# Varying a nanobody against a fungal thioredoxin domain

The target, from a thioredoxin domain-containing protein of Clavulina sp. PMI_390: MSVQVEPIEDFNQYKELVDSGDTIVLAFCIPVTPEASRLLSILTREADRANSHGAEVKLFEVDPFRLKEIADDCNVKRTPAVVAFKDCKESGRVTGFNPQEIEEMMRKLY

The starting nanobody: QVQLVESGGGLVQAGGSLRLSCAASGFTYDNYVVYWYRQAPGKEREWVAAINPSTGETRYADSVKGRFTISRDNAKNTVYLQMNSLKPEDTAVYYCNVLALLRGGITLRYWGQGTQVTVSA

The site centred on target loop residues: the largely nonpolar I30, P31, V32 and T33, then D63, F65 and R66, with R78 and T79 nearby. Strand residue E61 and helix residues P34 and K68 completed it. Numbering ran sequentially along each chain, without an antibody scheme.

Every structure and binding outcome here came from computation, and none was measured. Each variant was built on and compared with the parent, the best design up to that point.

## 1. I51→L and N52→A

Both changes fell in the binder's CDR2. I51 only grazed target V32, while N52 lay against it and hydrogen-bonded to its backbone. The variant ranked lower and could not be placed reliably on the target. Alanine cannot make that side-chain bond, a plausible cost, though I51→L may have contributed.

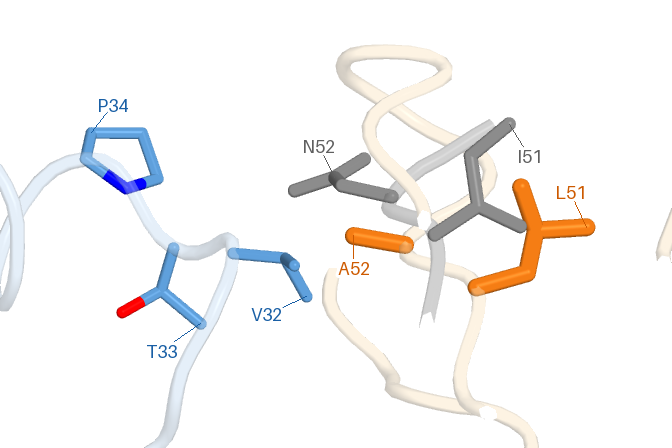
I51→L and N52→A beside target V32, T33 and P34, with old side chains gray, new ones orange and target residues blue. Throughout, dashed lines are the polar contacts of just the one model drawn; a bond that most other predictions lack is treated as absent in the text.

## 2. R59→H and R109→F

R59 in CDR2 rested on target V32 and formed a salt bridge with target E61, while R109 in CDR3 brushed target F65. The pair was predicted to weaken binding, leaving no dependable pose. Histidine, shorter and mostly neutral, probably could not sustain the bridge, but the two effects were not separated.

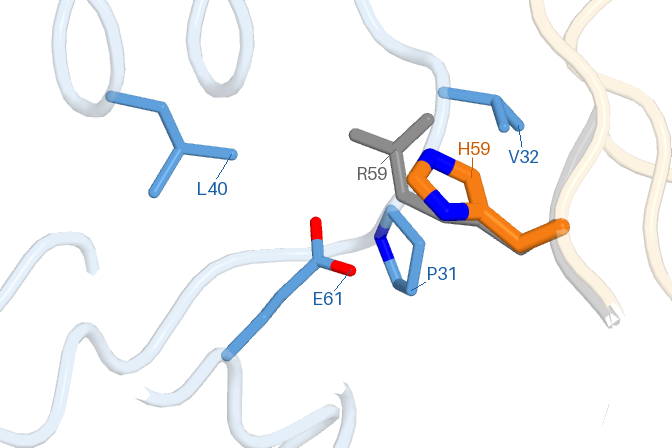
R59→H near target V32 and E61, overlaid on the parent's pose.

## 3. E57→D and T107→S

E57 in CDR2 touched target V32 and hydrogen-bonded to target S37, and T107 in CDR3 leaned on target F65. Shortening both left the rank about the same, and the parent stayed. D57 kept V32 but lost the bond, S107 hardly reached F65, and binder Y35 gained packing against target D63. The lost contacts were perhaps minor, or offset by that gain.

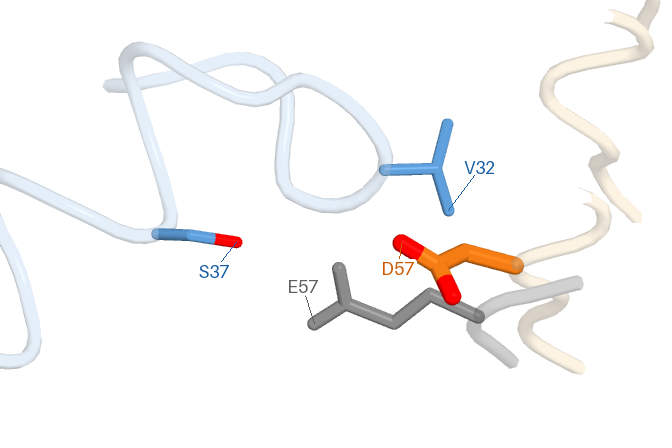
E57→D beside target V32 and S37.

## 4. N52→I and T58→Y

This variant replaced N52, the binder's link to the backbone of target V32, and enlarged T58, which only skimmed that valine. It was a poorer predicted binder, with an uncertain placement. Isoleucine offers no side-chain hydrogen bond, although the bulky tyrosine could also have been responsible.

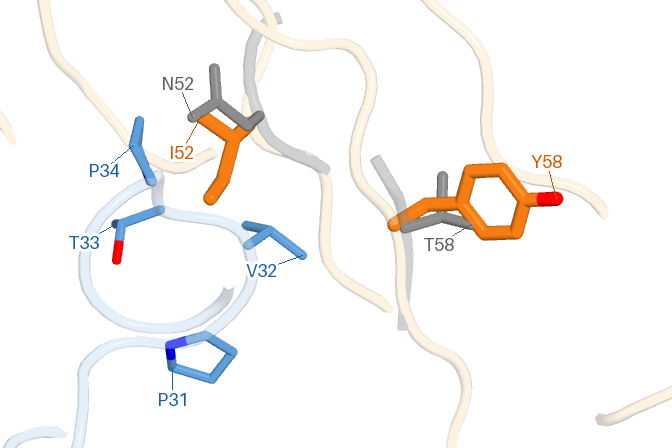
N52→I and T58→Y near target P31 through P34, overlaid on the parent's pose.

## 5. N52→P and R59→V

Both binder residues had touched target V32, with N52 bonding to its backbone and R59 reaching on to target E61. The changes were predicted to diminish binding, and no trustworthy pose emerged. Neither replacement could supply those polar interactions, and proline may also have strained CDR2.

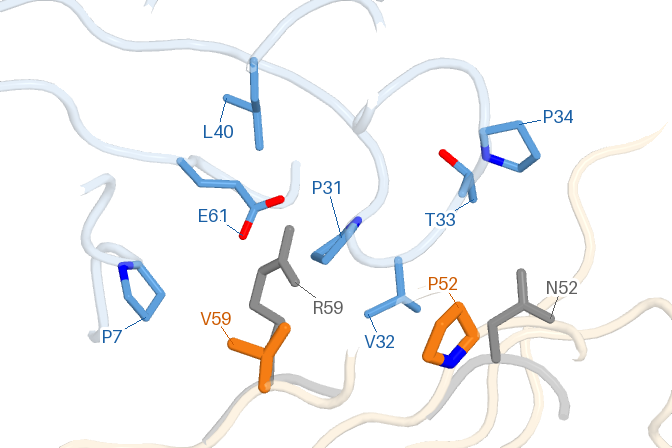
N52→P and R59→V near target V32 and E61, overlaid on the parent's pose.

## 6. T58→P and L101→T

T58 in CDR2 made slight contact with target V32, as L101 in CDR3 did with target I30 and T33. This variant ranked below the parent and had no convincing position on the target. Such light contacts explained little, but either change might have disturbed its loop's shape.

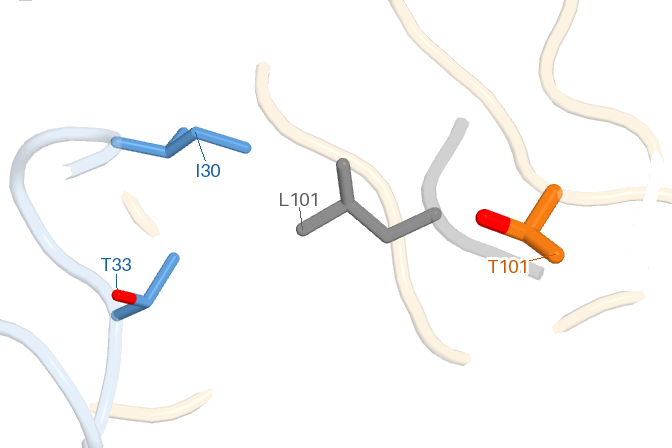
L101→T near target I30 and T33, overlaid on the parent's pose.

## 7. I51→R

Binder I51, at the margin of target V32, was changed alone. Arginine was predicted to weaken binding, and the complex could not be modelled with confidence. In nanobodies this isoleucine usually points inward, so a long, charged replacement may have unsettled the base of CDR2.

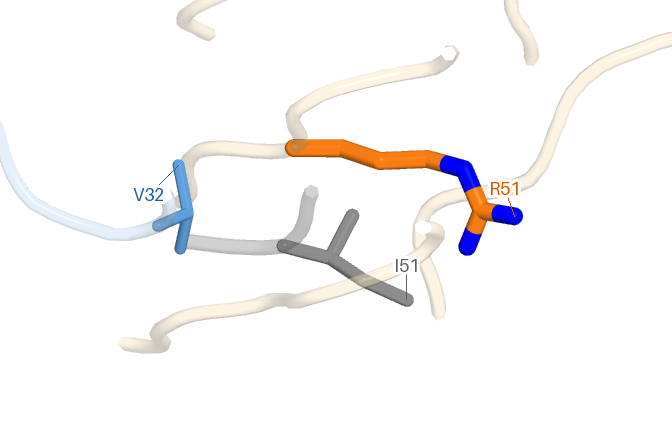
I51→R beside target V32.

## 8. Y35→H and L99→Y

Y35 in CDR1 hydrogen-bonded to target D63, and L99 in CDR3 sat against target I30 and F65. The result was a poorer predicted binder whose pose remained unresolved. Histidine may have fallen short of D63, or tyrosine may have crowded the space that leucine filled.

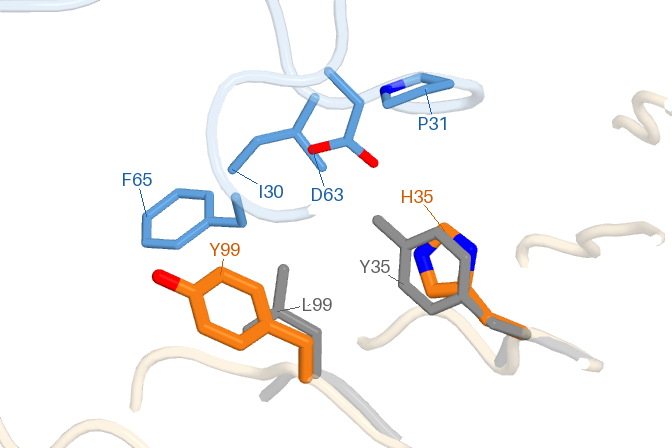
Y35→H and L99→Y near target I30, D63 and F65, overlaid on the parent's pose.

## 9. I106→Y and R109→E

In CDR3, I106 had no consistent target contact, and R109 only brushed target F65. The variant ranked higher and became the parent. Neither new residue held a steady contact. Elsewhere, binder E57 lost its bond to target S37, and binder D62 no longer sat close to the like charge of target E9. Relief of that repulsion may have helped, but the contacts did not clearly explain the gain or assign it to either change.

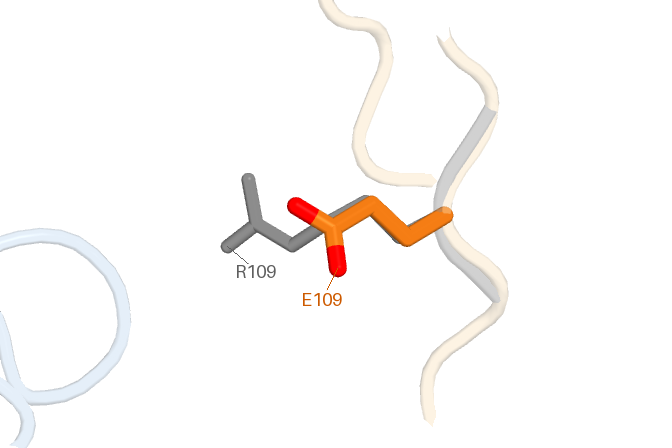
R109→E, with the old binder overlaid on the new pose and no target residue close enough to draw.

## 10. E57→A

Binder E57 now only rested against target V32. Alanine was predicted to boost binding and was carried forward. It preserved that contact, while binder E109 gained a salt bridge with target K68. Since aspartate had made little difference in variant 3, shedding the charge beside a nonpolar valine may have mattered more than shortening the side chain.

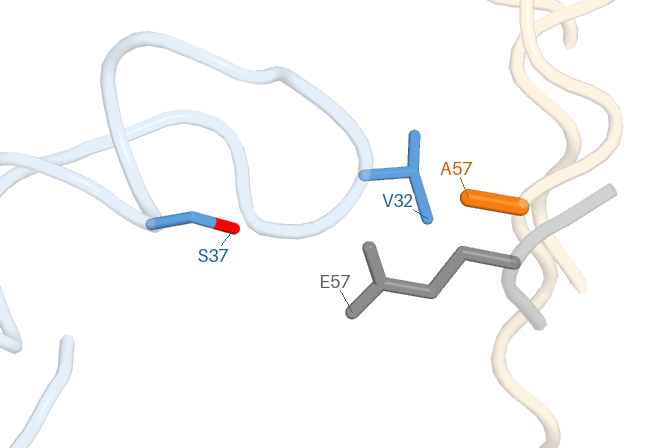
E57→A beside target V32 and S37.

## 11. N52→L and L99→M

Binder N52 still bonded to the backbone of target V32, and binder L99 spanned target I30 and F65. This combination ranked far lower. L52 touched V32 without the hydrogen bond, and M99 kept F65 but lost I30. Either loss could have mattered. Every replacement of N52 had now accompanied a decline, though always alongside another change.

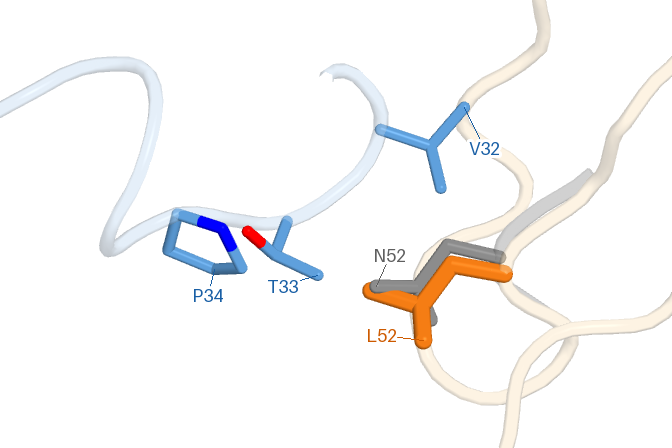
N52→L beside target V32, T33 and P34.

## 12. Y35→S

Binder Y35 both lay against target D63 and hydrogen-bonded to it. Serine was predicted to diminish binding sharply. It made no lasting contact, binder V33 lost its packing against target I30, and binder D62 again approached target E9. A hydroxyl alone was apparently not enough without the ring that carried it to D63.

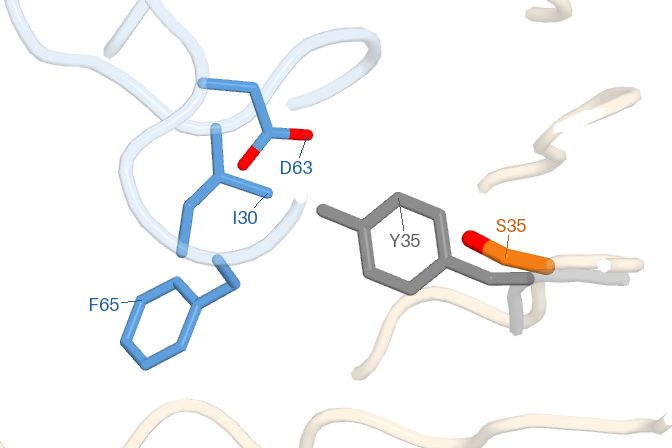
Y35→S near target I30, D63 and F65.

## 13. Y106→E

In the current parent, binder Y106 had settled against target R78 and formed a hydrogen bond with it. Glutamate gave a poorer predicted binder. Despite its complementary charge, it found no steady partner. The tyrosine's broad ring probably suited the arginine better than a flexible, well-solvated acid did.

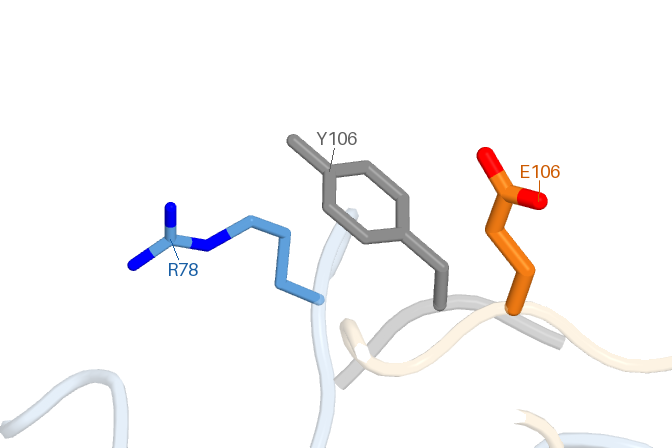
Y106→E near target R78.

## 14. L101→S

Binder L101 made only glancing contact with target I30 and T33. With serine there, the design ranked far below the parent. S101 had no regular contact, binder V33 lost target I30, and binder T107 lost target F65. Binder E109 moved against F65, and binder D62 neared target E9. These scattered shifts suggested that leucine supported the surrounding interface, which would also fit the decline with threonine in variant 6.

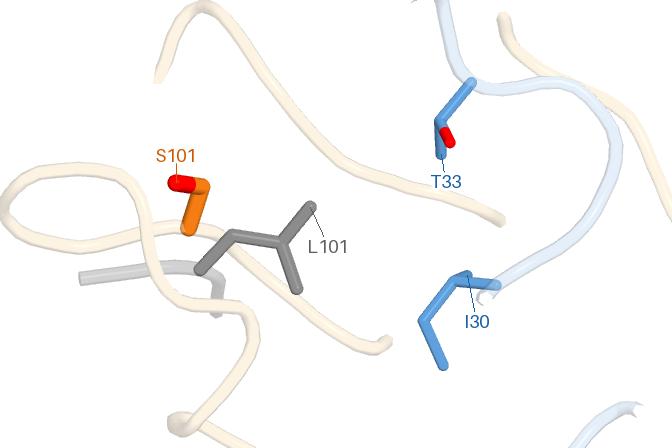
L101→S near target I30 and T33.

## 15. T107→V

Binder T107 leaned on the ring of target F65, and valine exchanged its hydroxyl for a methyl group. The change was predicted to strengthen binding and passed into the parent. V107 kept the contact, binder E109 joined it against F65, and binder G105 gained a backbone-to-backbone hydrogen bond with target T79. A nonpolar side chain of the same shape likely suited the ring and helped seat CDR3.

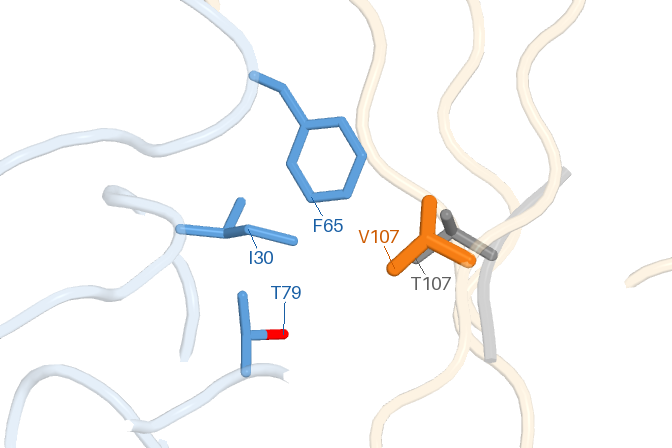
T107→V near target I30, F65 and T79.

## 16. L108→D

L108 in CDR3 had no persistent contact with the target. Aspartate left predicted binding essentially unchanged and was not adopted. It made no steady contact either, so this position probably faced away from the site.

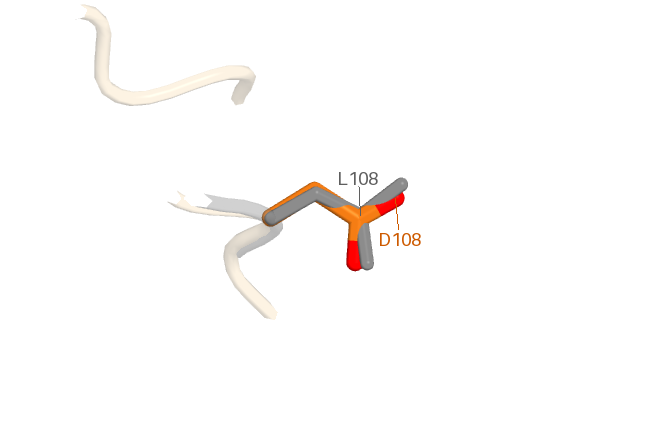
L108→D, with no target residue close enough to draw.

## 17. A50→P and V107→P

A50 in CDR2 lay against target V32, and V107 in CDR3 against target F65. The double proline variant was a far poorer predicted binder and lacked a reliable pose. Proline restricts the backbone and removes its amide hydrogen, so either change could have distorted a contact region.

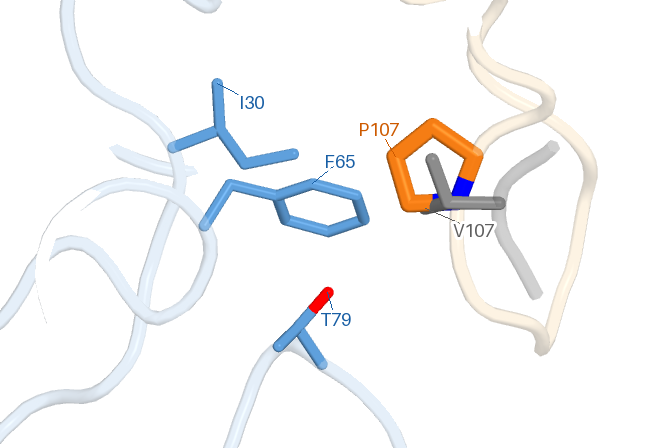
V107→P near target I30, F65 and T79.

## 18. L99→I

Binder L99 touched both target I30 and F65. Its isomer ranked lower. I99 retained only F65, and although binder R59 gained contact with target V32, CDR3 loosened: G105 lost its bond to target T79, Y106 its packing with target R78, and E109 its contact with F65. As methionine had also missed I30, leucine's particular shape seemed to matter beyond its hydrophobicity.

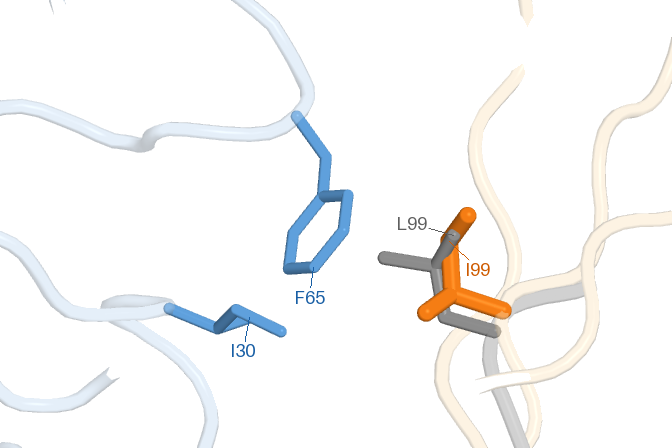
L99→I near target I30 and F65.

## 19. S54→G

S54 in CDR2 held no steady target contact. Glycine ranked about level with the parent, which was retained. G54 likewise stayed clear of the target, and binder E109 lost its packing against target F65, apparently at little cost.

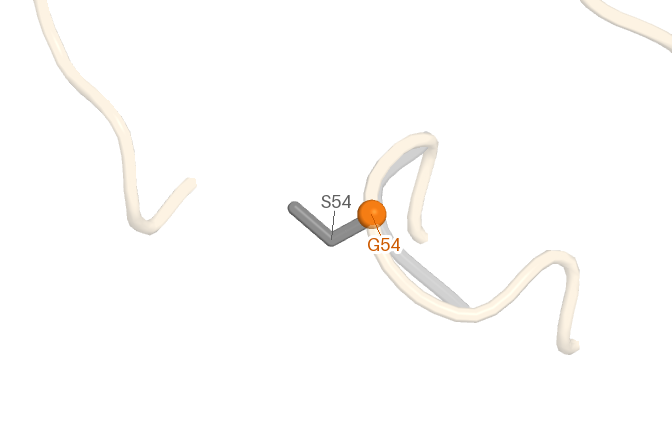
S54→G, with no target residue close enough to draw.

## The resulting design

The best design overall was variant 15: QVQLVESGGGLVQAGGSLRLSCAASGFTYDNYVVYWYRQAPGKEREWVAAINPSTGATRYADSVKGRFTISRDNAKNTVYLQMNSLKPEDTAVYYCNVLALLRGGYVLEYWGQGTQVTVSA

It carried E57→A, I106→Y, T107→V and R109→E, ranked far higher than the start, and had a confidently predicted interface.

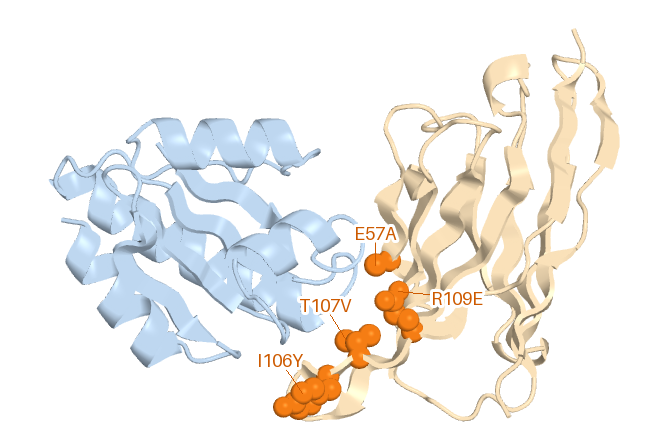
The final complex, with the target pale blue, the binder pale orange and the changed side chains as orange spheres.

## What the predictions favored against this target

The predictions favored nonpolar contact around target I30, V32 and F65. Binder V33, A50 and A57 surrounded V32, with alanine preferred to glutamate at 57. Leucine at 99 spanned I30 and F65, valine suited 107, and leucine at 101 mattered despite its light contact.

Polar groups fared best with a partner in reach, most clearly binder Y35 with target D63. Binder N52 bonded to the V32 backbone, and binder R59 and E109 paired with target E61 and K68, although these three were only changed in combination. At the edges, binder W47 lay against target R66, Y106 against target R78, and the backbone of G104 and G105 bonded to target R78 and T79.

The predictions argued against serine at binder positions 35 and 101, arginine at 51, glutamate at 106 and even a close substitute for L99. Every proline-containing variant also ranked lower, though each carried a second change. Positions 54 and 108 tolerated the replacements tried and offered no predicted gain.